Target, the UPF0102 protein DDW65_07900 from a Bacillota bacterium: MNLSKNIKMNSLSNKKDLGDWGENIAAEFLKKQGYLVIDRKFSCPYGEIDLIAREGPIWCFVEVKTRNSSSFGYGYQGVTRLKQKHIIKVAQYYLNQAALYDAPARFDIVSIDLVSTADYKISLIRNAFYMS

Starting nanobody (VHH): QVQLQESGGGLVQAGGSLRLSCAASGTTDGILLWGWYRQAPGKEREFVATILSSGIAYYADSVKGRFTISRDNAKNTVYLQMNSLKPEDTAVYYCAVIRLTRDNEYRLKQYWGQGTQVTVSS

The site spanned a target helix, from Trp21 to Gln33, and a neighbouring strand, from Asp119 to Ile122. The nanobody's CDR1 and CDR2 lay against the helix, while CDR3 paired backbone to backbone with the strand and reached across to target Ile25 and Phe29. Residues are numbered sequentially along each chain, not by an antibody scheme.

All structures and outcomes here are predictions, with no affinity measurements behind them. Each step made one or more swaps in the template, the best nanobody so far.

## Step 1: positions 58 and 100

Tyr58Trp/Leu100Ile ranked far worse than the starting template. In CDR2, Trp58 kept target Asn24 and reached Trp21, but lost tyrosine's hydrogen bond to Arg40. In CDR3, Ile100 stayed on target Phe29 and added Lys32. Contacts also formed elsewhere, with target Met9 and Leu12, so the fall had no clear explanation.

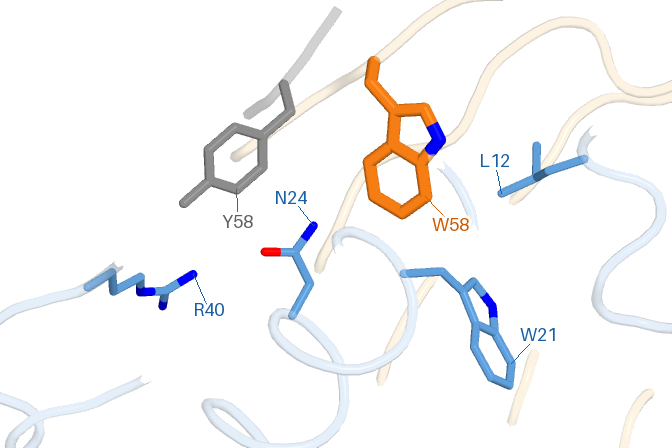
Tyr58Trp near target Trp21, Asn24 and Arg40, with the old side chain gray, the new one orange and target residues blue. The close-ups each come from a single predicted structure, whose polar contacts are dashed; the discussion ignores those that don't recur across predictions.

## Step 2: positions 56 and 109

Ile56Lys/Lys109Asn scored far below the template and gave no reliable pose. CDR2's Ile56 had only grazed target Arg40, while CDR3's Lys109 had formed a salt bridge with target Asp119. Losing that charge pair, or placing a positive lysine near the arginine, may have hurt.

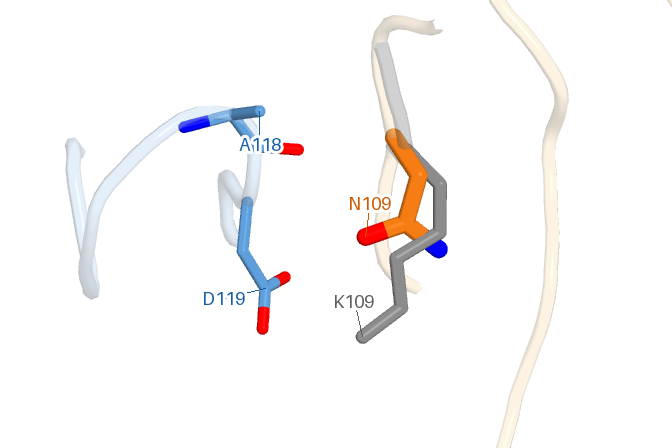
Lys109Asn laid onto the template's pose, beside target Ala118 and Asp119.

## Step 3: positions 32, 33 and 108

Leu32Ala/Leu33Asn/Leu108Ile ranked far lower, and its placement was uncertain. In CDR1, Leu32 had rested on target Glu28 and Lys32, and Leu33 had brushed Trp21 and Asn24. CDR3's Leu108 had nestled among target Ile25, Tyr120 and Ile122. Any of the swaps could have spoiled nonpolar packing, whether by shortening a side chain, making it polar or moving its branch.

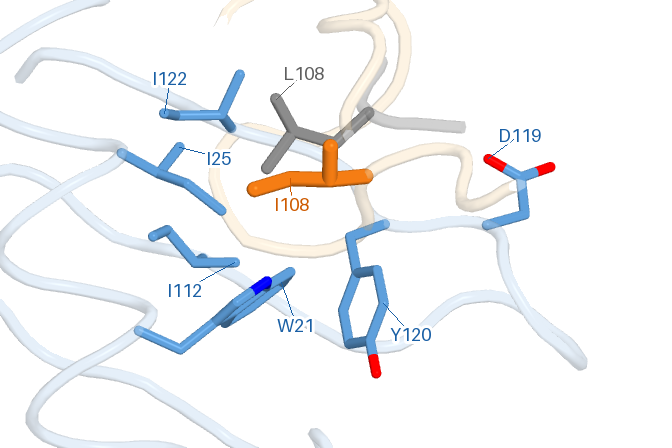
Leu108Ile overlaid on the template's pose, among target Ile25, Tyr120 and Ile122.

## Step 4: positions 33 and 98

With Leu33Arg/Ile98Leu, the design ranked far worse. No dependable complex emerged. Ile98 in CDR3 had leaned on target Trp21 and Ile25, and Leu33 had skimmed the same tryptophan. A long, charged arginine probably suited this nonpolar patch poorly, though the reshaped side chain at 98 may have contributed.

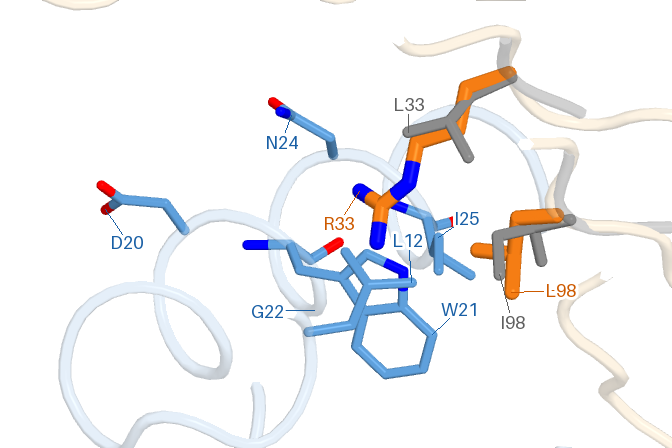
Leu33Arg/Ile98Leu laid onto the template's pose, near target Trp21, Asn24 and Ile25.

## Step 5: position 107

Arg107Pro alone scored far below the template, leaving the pose unresolved. The arginine had lain along target Val115 and Lys121 and made a salt bridge with Asp119. Proline removed that charge, and its ring probably distorted the stretch of CDR3 that paired with the target strand.

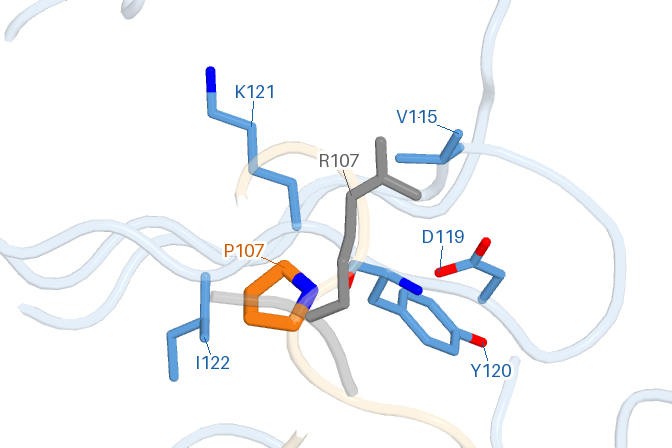
Arg107Pro overlaid on the template's pose, by target Val115, Asp119 and Lys121.

## Step 6: positions 98 and 100

Ile98Met/Leu100Ile ranked far lower and could not be placed with confidence. The original CDR3 pair had covered target Trp21, Ile25 and Phe29 along the helix. Both replacements were still hydrophobic, which suggests a problem of shape, although neither was tested alone.

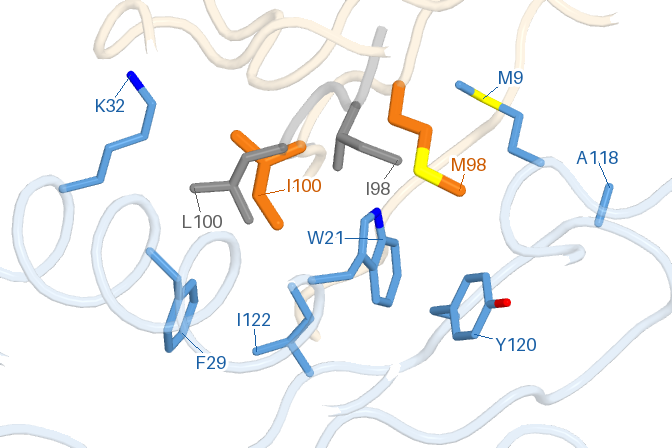
Ile98Met/Leu100Ile with target Trp21, Phe29 and Lys32.

## Step 7: positions 106 and 110

Tyr106Trp/Gln110Ile scored above the template, and both CDR3 swaps were carried forward. Trp106 stayed on target Phe29 and traded tyrosine's contact and hydrogen bond with Gln33 for packing against Ile122. Ile110 kept target Ala118 and added Met9 and Tyr120. Both positions held their backbone hydrogen bonds, while framework Arg45 left target Ser11. Broader nonpolar contact plausibly helped, but the credit could not be divided.

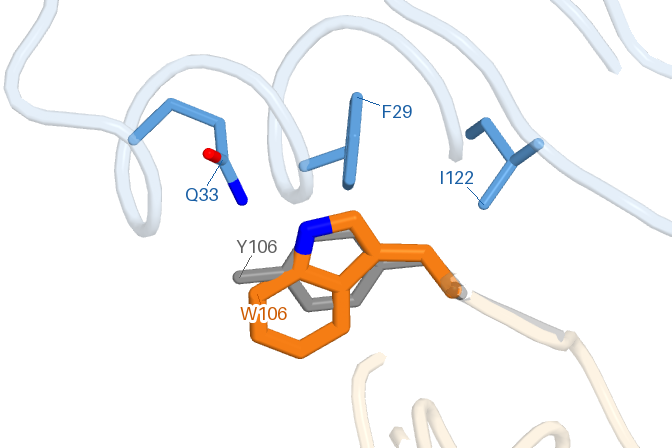
Tyr106Trp beside target Phe29, Gln33 and Ile122.

## Step 8: position 98

Ile98Thr ranked higher and became the new template. Like isoleucine, threonine sat against target Trp21 and Ile25, but it also hydrogen-bonded to Trp21. Both side chains branch at the first carbon, so threonine probably preserved the fit while offering the tryptophan a polar partner.

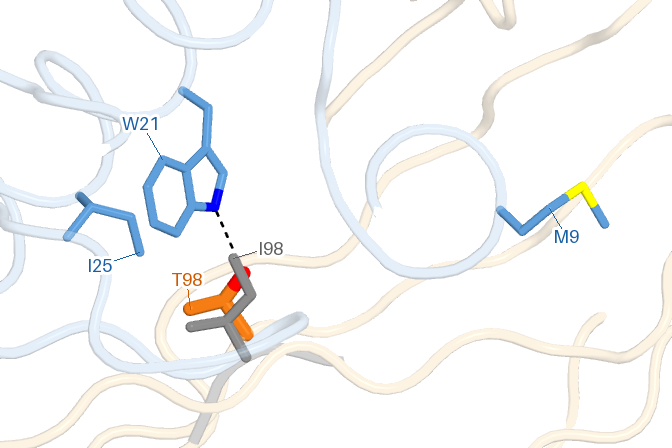
Ile98Thr with target Met9, Trp21 and Ile25.

## Step 9: positions 32, 54 and 108

Leu32His/Ser54Trp/Leu108Trp ranked far worse, with no trustworthy pose. Leu32 had touched target Ile25 and Glu28, and CDR2's Ser54 had hydrogen-bonded to Glu28 and Lys31. Leu108 had occupied a pocket lined by target Trp21, Ile25, Ile112, Tyr120 and Ile122. Tryptophan may have overfilled it, but the other swaps also added bulk.

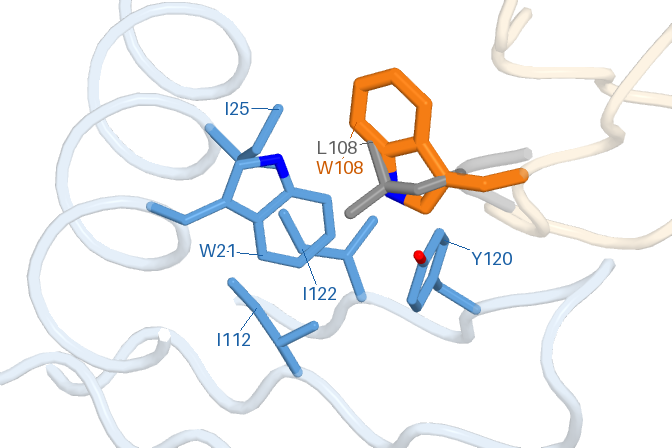
Leu108Trp among target Trp21, Ile25, Ile112, Tyr120 and Ile122.

## Step 10: position 108

On its own, Leu108His scored far below the template. The binding mode became uncertain, probably because a polar ring was a poor substitute for leucine in the hydrophobic pocket between helix and strand. Isoleucine and tryptophan here had also accompanied large drops, but only this step isolated the position.

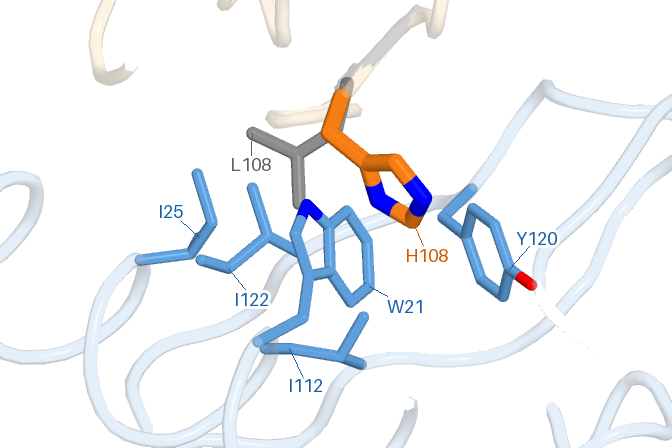
Leu108His laid onto the template's pose, among target Ile25, Ile112, Tyr120 and Ile122.

## Step 11: positions 30, 53 and 106

Gly30Asn/Ser53Ala/Trp106Tyr ranked better, and all three swaps entered the template. In CDR1, Asn30 hydrogen-bonded to target Lys32, where glycine had made no lasting contact. CDR2's Ala53 gave up serine's hydrogen bond to target Glu28. The restored Tyr106 lay on target Phe29 and Gln33, keeping its backbone bond to Ile122. The new CDR1 bond may have outweighed the lost one, but no swap was isolated.

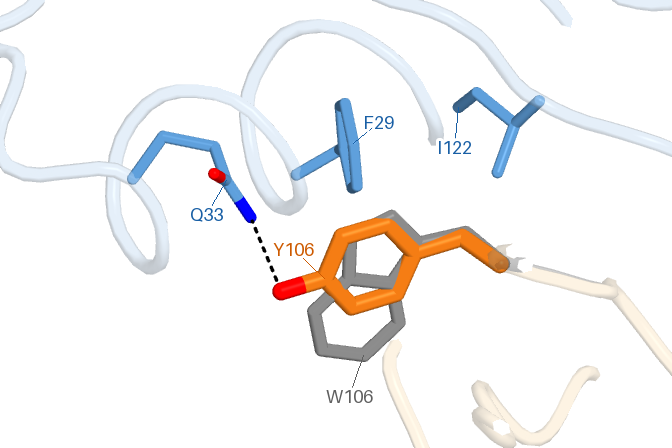
Trp106Tyr beside target Phe29, Gln33 and Ile122.

## Step 12: position 52

Leu52Arg ranked far lower and yielded no settled pose. This CDR2 leucine had fitted against target Asn24 and Glu28. Although acidic target residues lay nearby, arginine may have been too long for the space or repelled by target Arg40.

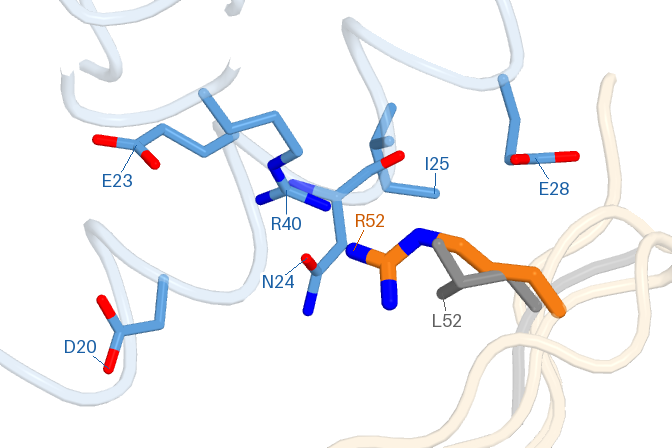
Leu52Arg overlaid on the template's pose, near target Asn24, Glu28 and Arg40.

## Step 13: positions 50, 58 and 110

Thr50Tyr/Tyr58Glu/Ile110Leu scored about level with the template, which was kept. In CDR2, Tyr50 turned a glancing contact with target Asn24 into a hydrogen bond and reached Trp21, whereas Glu58 lost Arg40 and hardly met Asn24. Leu110 exchanged target Trp21 for Met9. Elsewhere, hydrogen bonds to target Asp17 and Lys31 disappeared. Gains and losses may have cancelled.

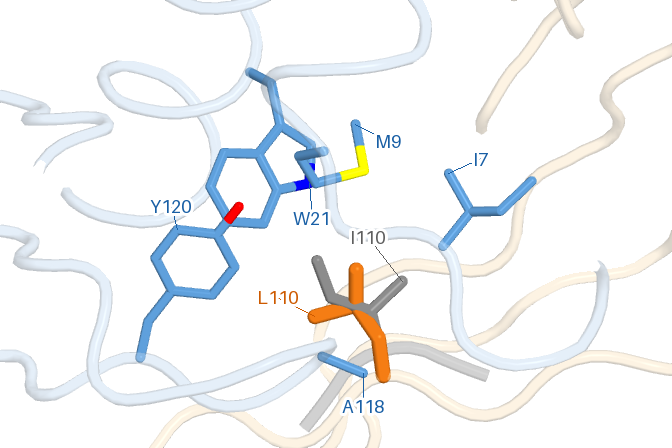
Ile110Leu with target Met9, Trp21, Ala118 and Tyr120.

## Step 14: positions 30 and 110

The pair Asn30Leu/Ile110Tyr ranked far worse, and its pose was unreliable. Leucine could not replace Asn30's side-chain hydrogen bonding to target Lys32. Tyrosine brought a large ring with a polar tip to where Ile110 had met target Trp21, Ala118 and Tyr120. Either change could have been responsible.

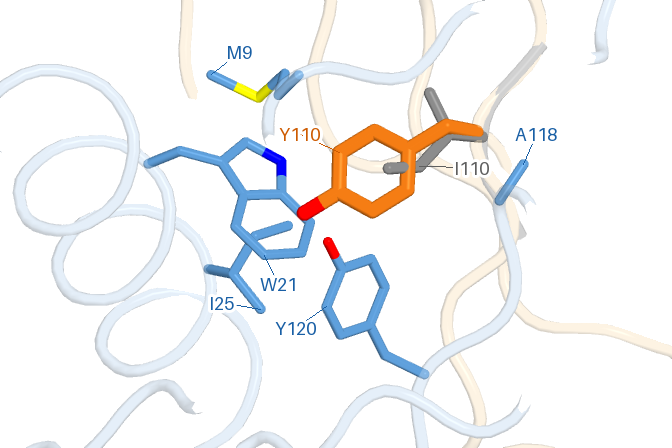
Ile110Tyr laid onto the template's pose, by target Trp21, Ala118 and Tyr120.

## Step 15: positions 33, 106 and 109

Leu33Gln/Tyr106Trp/Lys109Arg scored far below the template. Gln33 hydrogen-bonded to target Trp21 but gave up leucine's packing across Trp21, Asn24 and Ile25. The nanobody shifted, with its framework gaining contacts near the target's N-terminus and Asn30 losing target Lys32. Arg109 kept the salt bridge to target Asp119, and Trp106, still on target Phe29, had been tolerated earlier. That made Gln33 the likeliest cause, though unproven.

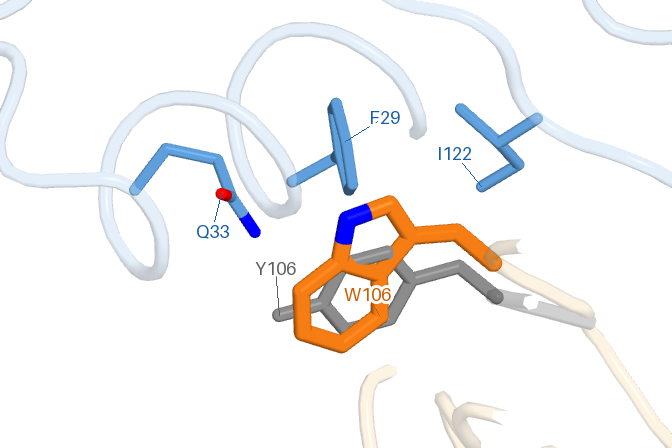
Tyr106Trp against target Phe29, Gln33 and Ile122.

## Step 16: positions 50 and 110

Thr50His/Ile110Phe ranked about the same and was not adopted. Like tyrosine before it, His50 reached target Trp21 and hydrogen-bonded to Asn24. Phe110 retained target Trp21 and the backbone bond to Ala118 but lost Tyr120, perhaps offsetting any gain at 50.

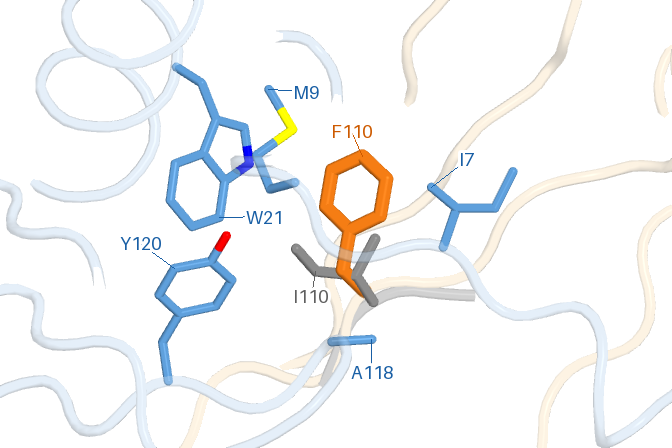
Ile110Phe with target Met9, Trp21, Ala118 and Tyr120.

## Step 17: position 54

Ser54His scored roughly even with the template, so serine stayed. Histidine still hydrogen-bonded to target Glu28 and Lys31 and now rested against both, but the backbone bond to Glu28 was gone. Either polar side chain appeared to serve here.

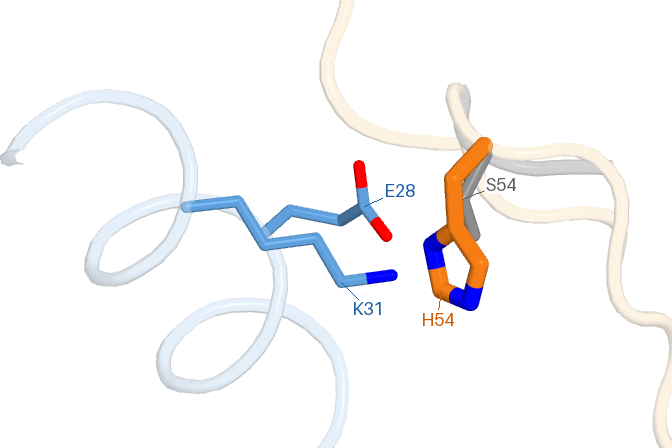
Ser54His beside target Glu28 and Lys31.

## Final design

The best design came from step 11 and ranked far better than the start. It carried Gly30Asn/Ser53Ala/Ile98Thr/Gln110Ile, and its interface was predicted with confidence.

Final sequence: QVQLQESGGGLVQAGGSLRLSCAASGTTDNILLWGWYRQAPGKEREFVATILASGIAYYADSVKGRFTISRDNAKNTVYLQMNSLKPEDTAVYYCAVTRLTRDNEYRLKIYWGQGTQVTVSS

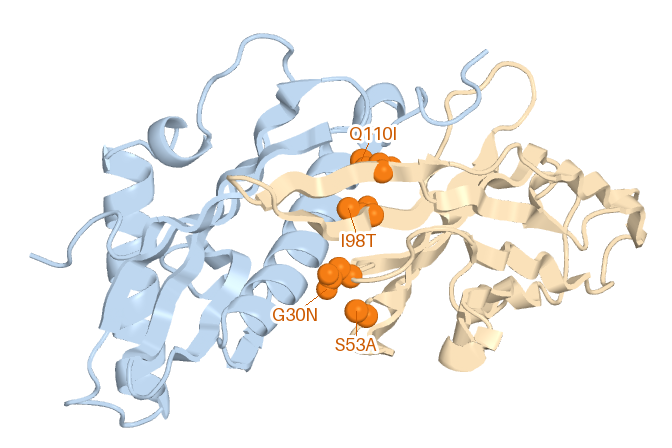
The final complex, with the target pale blue, the nanobody pale orange and side chains that differ from the start as orange spheres.

## What this target wants

The predictions favored a CDR3 whose backbone at 106, 108 and 110 paired with target Ile122, Tyr120 and Ala118. Along it, the best designs had an aromatic at 106 over target Phe29, leucine in the pocket at 108, positive charges at 107 and 109 beside target Asp119, and a hydrophobic residue at 110. Threonine at 98, bonded to target Trp21, was the only gain traced to a single swap.

Against the helix, the favored design held leucines at 32, 33, 52 and 100, with polar residues at 30 and 54 for target Lys32, Glu28 and Lys31. Positions 50, 54 and 110 allowed some variety.

The predictions argued most directly against proline at 107, histidine at 108 and arginine at 52. On the weaker evidence of combined swaps, they also disfavored polar residues at 33, isoleucine at 100, a reshaped side chain at 108 and loss of charge at 109.